User: How can a nanobody grip a helical surface where exposed tryptophan and phenylalanine rings lie among charged side chains? The target is a DUF222 domain-containing protein from Mycobacteriales.

Target sequence: MTLIMNKQLAWELADQLGADMSDEERTAVFVTLGSGDHTAAIHRLINIATKCRHSLPIGTAKRFHAWAHAHHLQDRYAQILARIEAACITEAGLMHEARDGVRATDL

Starting nanobody: EVQLVESGGGVVQPGGSLRLSCVASRISISTSVMAWYRQTPGNQRDWLATISRRGYIGYADSVKGRFTVSRDNAKNTVYLQMNSLRPEDTALYYCRDHMNDYWGQGTLVTVSS

Computed backbone of the complex, before any changes:
């Protein structure tokens, strides 16, 4: 179960960040994923997203939040997780105000 | 049963070209990440190239500029175009479906004069 969640999240992050990765970064990510080390790949991808200030779709961000909690990584990612939580509150407020669109959050 | 079937291997001289195909059955590759690996006797399978669901591509340094991966979701097929082949490219070439954890049986490529 945990290995399936790791793989699914890792490849989803790679898909979302694909345009933002350099050839060098993409190669490193794909080597890591190809070896089966999905946890290391997720850490690498989050570092890339943070450096590029990439905005993840809120659904992807929520999956990372769930993954981090399931793996007891709350201390490592405390600031990112707080930003995701704040984005979820803002999304609920925008929906109450009848605003459109899926909210993205910067990491 | 899910199968990945590689084809297009053979014997070629150094500097030559081959195109490998990997046809999937009983699964759709459109929702999966597809990759090529190769293996020589006594060694682990070496990663060569990956093509993501959205078409992002990565290559191992040893093949970059010489090999090209592509996919045709309508034909449920992944390709590996191999150019400027070298004797060290001699190996059994495998297709992999990363999301479903399937491997093909492999197709042999021999590069020799």
């Amino acid at each position: 179960m945990t290995l399936i969640m790791n793989k699914q999240l890792a490849w989803e992050l790679a898909d979302q960040l694909g345009a933002d990765m350099s050839d060098e970064e993409r190669t490193a990510v794909f080597v890591t994923l190809g070896s089966g080390d999905h946890t290391a790949a997720i850490h690498r991808l989050i570092n890339i997203a943070t450096k590029c200030r990439h905005s993840l779709p809120i659904g992807t961000a929520k999956r990372f939040h769930a993954w981090a909690h399931a793996h007891h990584l709350q201390d490592r990612y405390a600031q990112i997780l707080a930003r995701i939580e704040a984005a979820c509150i803002t999304e609920a407020g925008l929906m109450h105000e009848a605003r459109d669109g899926v909210r993205a959050t910067d990491l | 049963e899910v199968q990945l079937v590689e084809s297009g291997g053979g014997v070629v001289q150094p500097g030559g070209s081959l195109r490998l195909s990997c046809v999937a059955s009983r699964i759709s590759i459109s929702t999966s990440v597809m990759a090529w690996y190769r293996q020589t006797p006594g060694n682990q399978r070496d990663w060569l190239a990956t093509i993501s669901r959205r078409g992002y591509i990565g290559y191992a340094d040893s093949v970059k500029g010489r090999f090209t991966v592509s996919r045709d979701n309508a034909k449920n097929t992944v390709y590996l175009q191999m150019n400027s082949l070298r004797p060290e490219d001699t190996a059994l070439y495998y297709c992999r479906d990363h999301m479903n954890d399937y491997w093909g049986q492999g197709t042999l490529v021999t590069v020799s004069s």

Reply: It has to cover the rings while leaving nearby charges with partners or water. All structures and outcomes here are computed, so they describe predicted interface quality without experimental support. Numbering runs sequentially along each chain, not by an antibody scheme, and every mutation is in the binder.

User: Gly58 in CDR2 grazes target Arg26 and Phe30. What does p.Gly58Asn do?

Reply: The variant scores far below the starting sequence. No reliable binding pose emerges, possibly because this spot lacks room for a side chain.

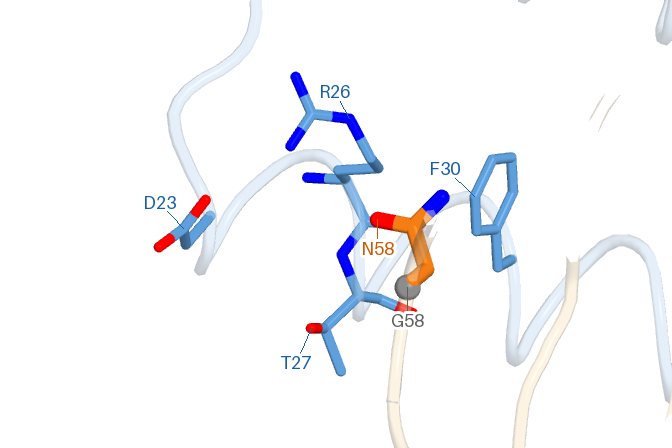
The p.Gly58Asn variant is overlaid on the earlier pose, with the old residue gray, the new orange, and target Asp23, Arg26, Thr27 and Phe30 blue. Throughout, dashed lines are the polar contacts of just the one model drawn; the text goes by what most predictions agree on, which may be fewer bonds.

User: In CDR2, Ser52 brushes target Asp15, while Tyr56 rests on Gly18 and Ala19, hydrogen-bonding to the latter's backbone. What about p.Ser52Thr with p.Tyr56Phe?

Reply: Predicted affinity is higher, and this becomes the parent sequence. Thr52 hydrogen-bonds to target Asp15 and meets Phe30, while Phe56 lies against Gly18, Arg26 and Phe30. Binder Arg53 trades its Asp15 salt bridge for a hydrogen bond to target Gln8. Better coverage of Phe30 may help, but neither mutation can be credited alone.

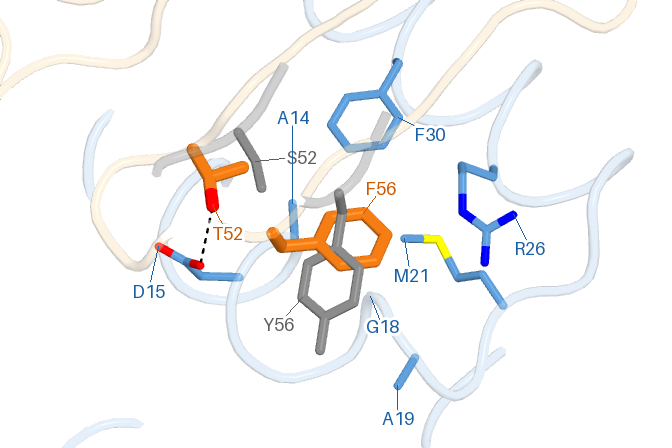
Mutations p.Ser52Thr and p.Tyr56Phe appear with target Asp15, Gly18, Ala19, Arg26 and Phe30.

User: Arg54 in CDR2 contacts target Asp15, and His98 in CDR3 contacts target Trp11 and Lys7. How does p.Arg54Leu with p.His98Phe fare?

Reply: It ranks worse than the parent sequence. Both positions keep their backbone hydrogen bonds and Phe98 adds target Gly34, though binder Phe56 leaves target Phe30. These contacts offer no clear explanation.

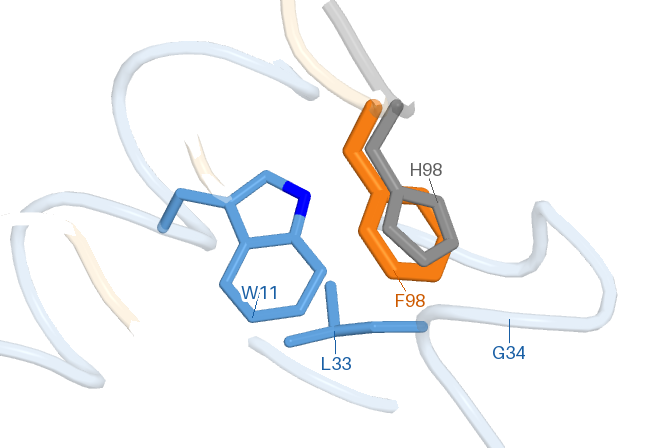
Mutation p.His98Phe is shown with target Trp11, Leu33 and Gly34.

User: And p.Met99Leu? This CDR3 methionine lies against target Lys7 and Trp11.

Reply: The variant underperforms in silico. Leu99 keeps Trp11 and its backbone bond to Lys7, but loses the Lys7 packing. Binder His98 loses its own bond to Lys7, suggesting that the branched side chain shifts the loop.

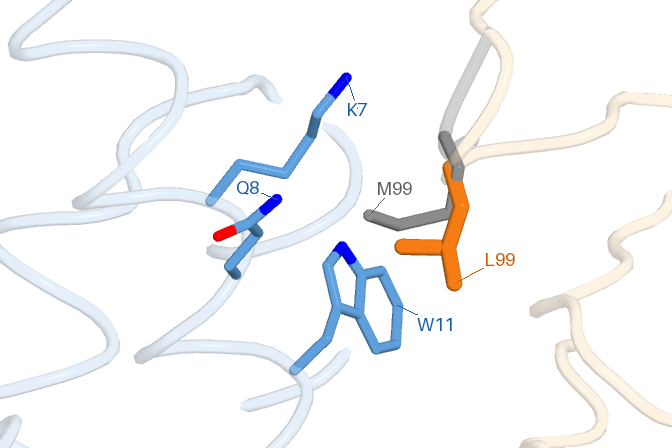
Target Lys7, Gln8 and Trp11 accompany p.Met99Leu.

User: Val33 in CDR1 touches target Trp11. What follows from p.Val33Ala?

Reply: It scores above the parent sequence and is carried forward. Ala33 still touches Trp11, and binder Arg53 gains salt bridges to target Glu12 and Asp15. A smaller side chain may let the neighbouring loop settle against these acids.

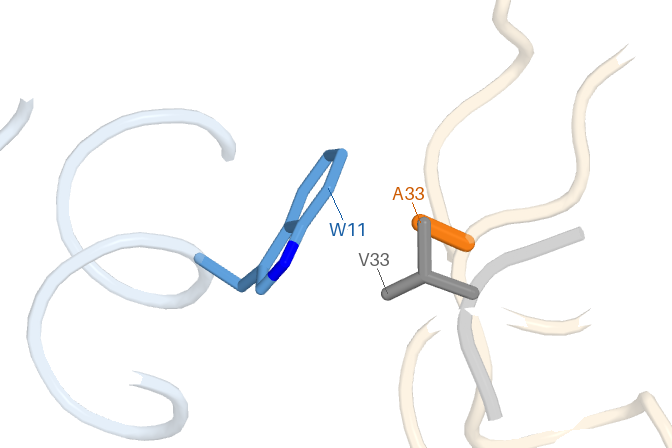
Mutation p.Val33Ala is drawn beside target Trp11.

User: Thr50 in CDR2 spans target Trp11 and Phe30. What about p.Thr50Ile?

Reply: Predicted affinity is lower. Ile50 reaches both rings, but framework Trp47 loses target Thr27 amid other shifts. Threonine's compact, partly polar side chain may fit better here.

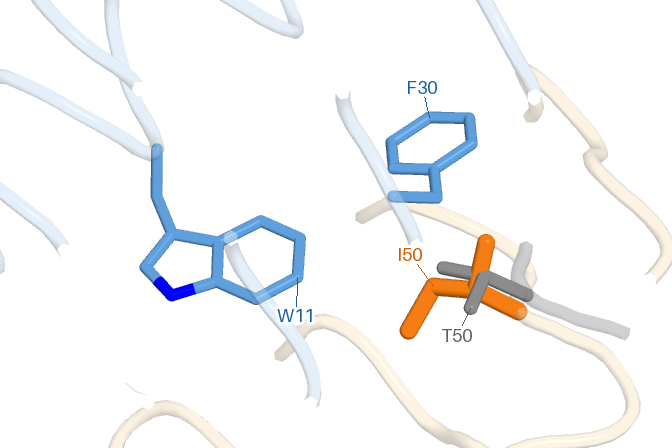
Target Trp11 and Phe30 are shown with p.Thr50Ile.

User: Gly58 now only skims target Phe30. How does p.Gly58Asp compare?

Reply: It ranks far worse. Asp58 presses against target Arg26 and Phe30, while binder Ile57 loses its backbone bond to Arg26 and Trp47 loses target Thr27. As with asparagine, added bulk probably obstructs close approach.

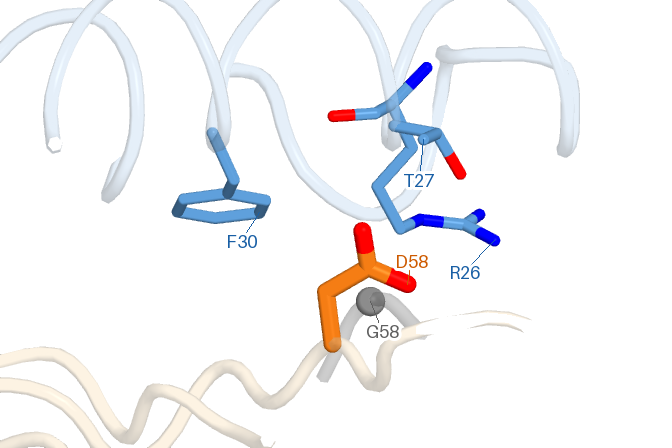
Mutation p.Gly58Asp appears with target Arg26, Thr27 and Phe30.

User: Arg53 in CDR2 forms salt bridges with target Glu12 and Asp15, as Asp101 in CDR3 does with target Lys7. What of p.Arg53Lys with p.Asp101Leu?

Reply: The pair scores below the parent sequence. Lys53 merely rests on Asp15, and Leu101 hardly reaches Lys7. Lost charge pairing is a likely cause, though either mutation could be responsible.

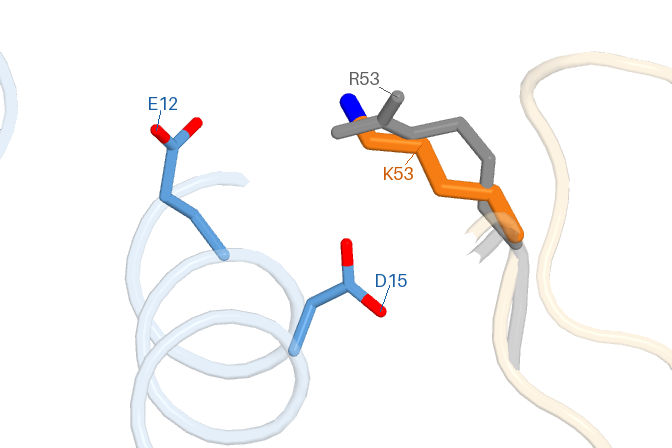
Target Glu12 and Asp15 are drawn with p.Arg53Lys.

User: Suppose p.Thr50Val, at the contact with target Trp11 and Phe30, accompanies p.Asp101Trp, at the bridge to target Lys7?

Reply: Predicted affinity is far lower, with no dependable pose. Removing a hydroxyl and replacing a paired charge with a bulky ring could each contribute.

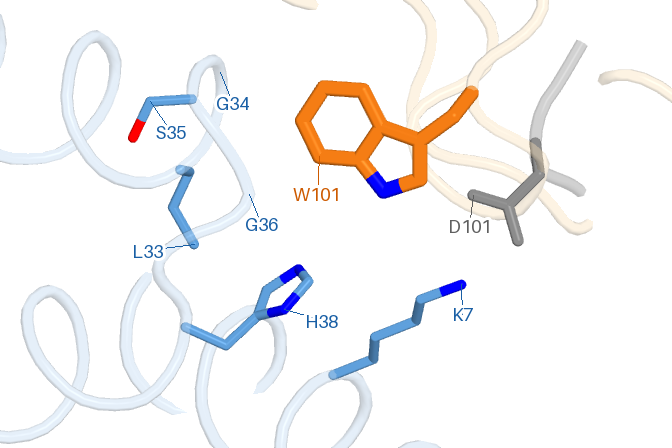
Mutation p.Asp101Trp is shown with target Lys7, Gly34 and His38.

User: What does p.Arg53Gln do alone, where arginine pairs with target Glu12 and Asp15?

Reply: It underperforms the parent sequence in silico. Gln53 only grazes target Trp11 and Asp15, and binder Arg54 switches its bridge from Glu12 to Asp15. A neutral amide seems a poor substitute beside these acids.

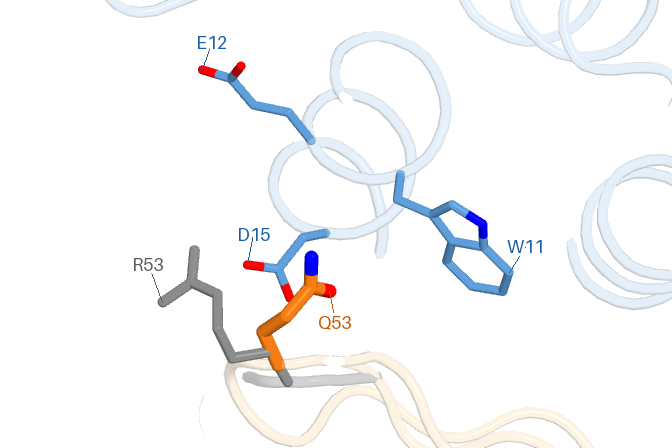
Target Trp11, Glu12 and Asp15 accompany p.Arg53Gln.

User: Phe56 covers target Asp15, Gly18 and Ala19, while His98 meets target Trp11 and Lys7. What about p.Phe56Tyr with p.His98Lys?

Reply: This variant scores far below the parent sequence and cannot be placed confidently. Tyrosine is accommodated in the starting design, which casts suspicion on lysine replacing a ring beside Trp11, but that effect is not isolated.

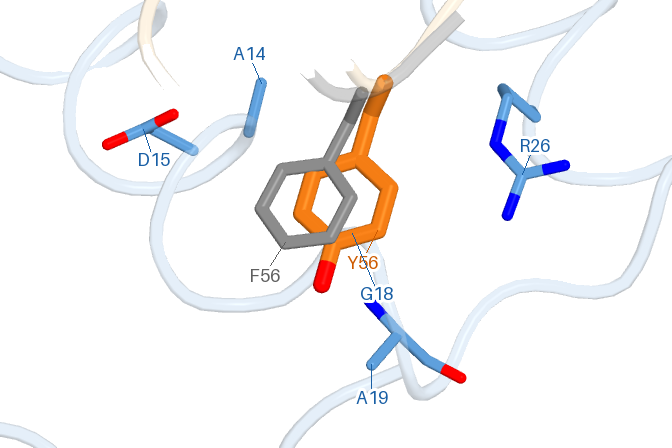
Mutation p.Phe56Tyr appears with target Asp15, Gly18, Ala19 and Arg26.

User: Thr52 contacts target Asp15 and Phe30, next to the Arg53 salt bridges. How does p.Thr52Ser with p.Arg53Leu do?

Reply: It ranks worse. Ser52 keeps the Asp15 hydrogen bond but loses Phe30, and Leu53 scarcely meets Asp15. Both the missing methyl group and the missing charge may matter.

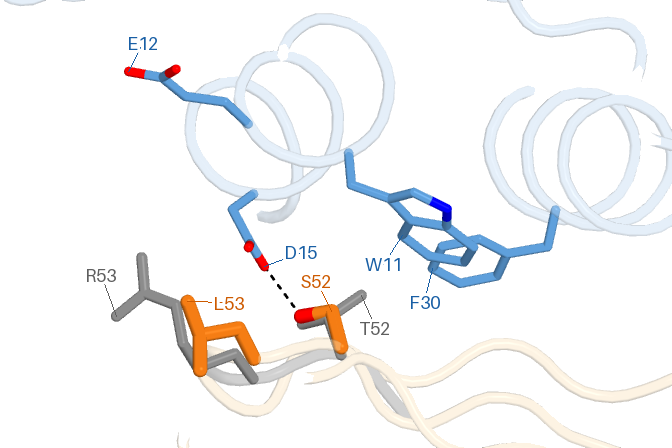
Mutations p.Thr52Ser and p.Arg53Leu are drawn with target Trp11, Glu12, Asp15 and Phe30.

User: Arg54 pairs with target Glu12, and its backbone bonds to Asp15. What happens with p.Arg54Phe?

Reply: Predicted affinity is about the same, so the parent sequence stays. Phe54 lies against Asp15, while both Glu12 bridges and two hydrogen bonds to Asp15 disappear. Those interactions may be dispensable, or ring packing may compensate.

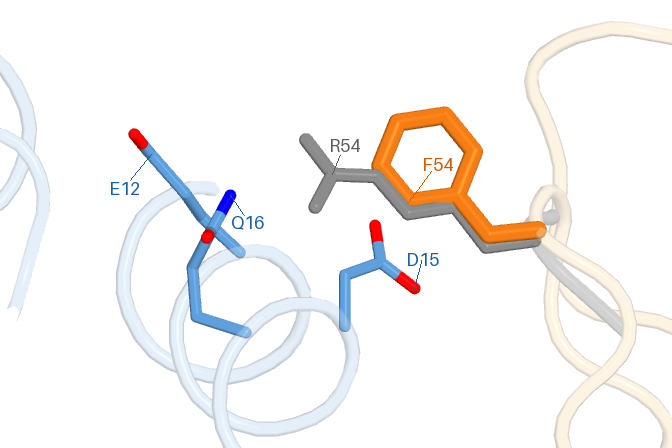
Target Glu12, Asp15 and Gln16 are shown with p.Arg54Phe.

User: And p.Thr52Val with p.Met99Tyr? Thr52 hydrogen-bonds to target Asp15, and Met99 lies along target Lys7, Gln8 and Trp11.

Reply: The variant ranks roughly level and is not adopted. Val52 touches target Asp15 and Phe30, while Tyr99 keeps Trp11 and the backbone bond to Lys7. Both bridges to target Glu12 vanish again, suggesting they contribute little.

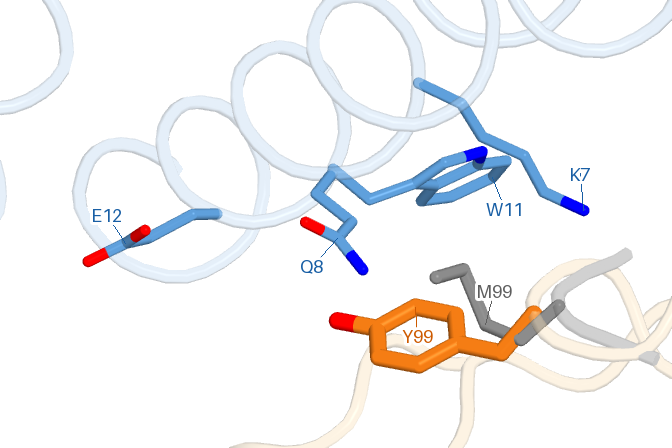
Mutation p.Met99Tyr appears with target Lys7, Gln8, Trp11 and Glu12.

User: What about p.Thr52His, at the contact with target Asp15 and Phe30, plus p.His98Thr, at target Lys7 and Trp11?

Reply: Together they underperform in silico. His52 keeps its partners and reaches Trp11, which binder Thr50 no longer touches. Thr98 retains Trp11 but loses the backbone bond to Lys7. Crowding or that lost bond could explain the drop.

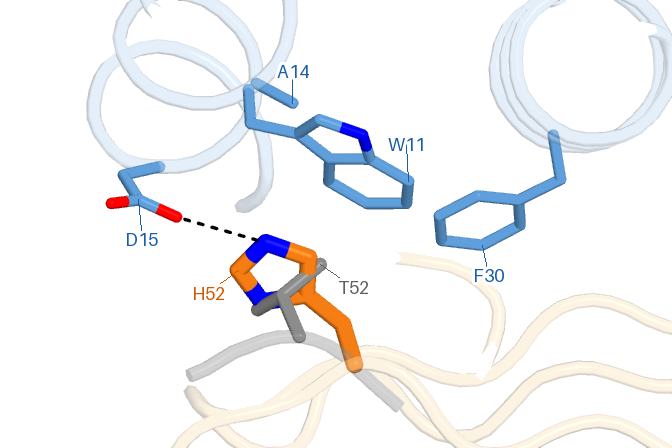
Target Trp11, Ala14, Asp15 and Phe30 accompany p.Thr52His.

User: Arg53 bridges the two target acids, and Tyr59 in CDR2 brushes target Thr27. How does p.Arg53Tyr with p.Tyr59Glu compare?

Reply: It scores below the parent sequence. Tyr53 only skims target Trp11, Glu12 and Asp15, Glu59 remains marginal at Thr27, and binder Ile57 loses its bond to target Arg26. Losing arginine probably contributes, as with its other replacements.

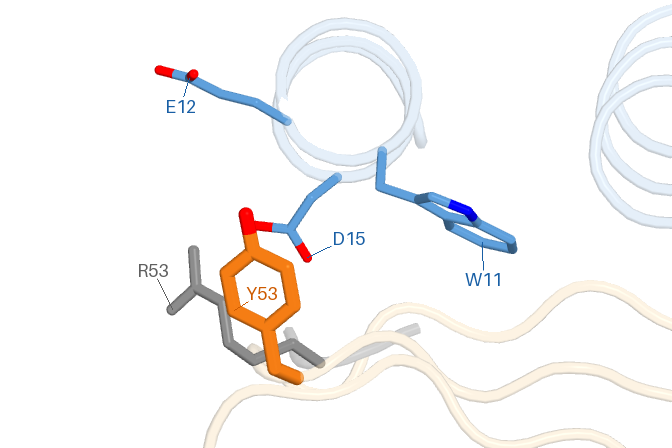
Mutation p.Arg53Tyr is drawn with target Trp11, Glu12 and Asp15.

User: Which design ranks best overall?

Reply: The one carrying p.Val33Ala, p.Ser52Thr and p.Tyr56Phe. It ranks far better than the start, and its predicted interface is moderately confident.

Final sequence: EVQLVESGGGVVQPGGSLRLSCVASRISISTSAMAWYRQTPGNQRDWLATITRRGFIGYADSVKGRFTVSRDNAKNTVYLQMNSLRPEDTALYYCRDHMNDYWGQGTLVTVSS

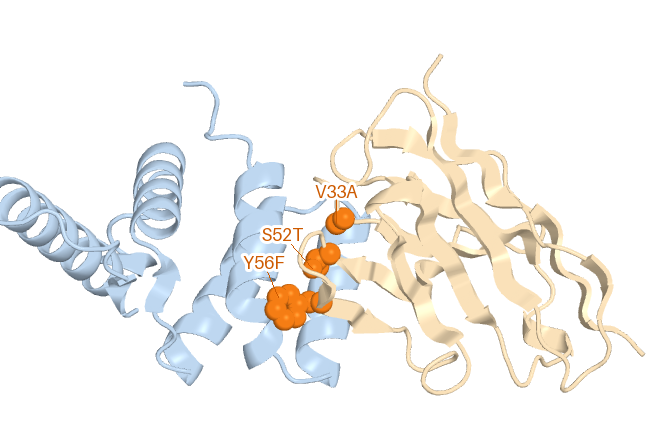
The final complex shows the target in pale blue and the binder in pale orange, with side chains that differ from the start as orange spheres.

User: What does this target want from a binder?

Reply: The predictions favor compact residues around the target's rings: Ala33 and Thr50 at Trp11, and Thr50 and Thr52 at Phe30. Larger binder residues flank them, with Trp47 on target Thr27, Phe30 and Val31, Phe56 over Gly18 and Ala19, and His98 and Met99 against Trp11.

Among polar contacts, they favor Arg53 facing target Asp15, Asp101 and the CDR3 backbone holding target Lys7, and the Ile57 backbone reaching target Arg26. Position 54 tolerates phenylalanine, and Val52 with Tyr99 is about neutral.

They disfavor asparagine or aspartate in place of Gly58, isoleucine at 50, leucine at 99 and loss of Arg53. Replacing His98 or Asp101 also looks risky, although that evidence comes only from paired mutations.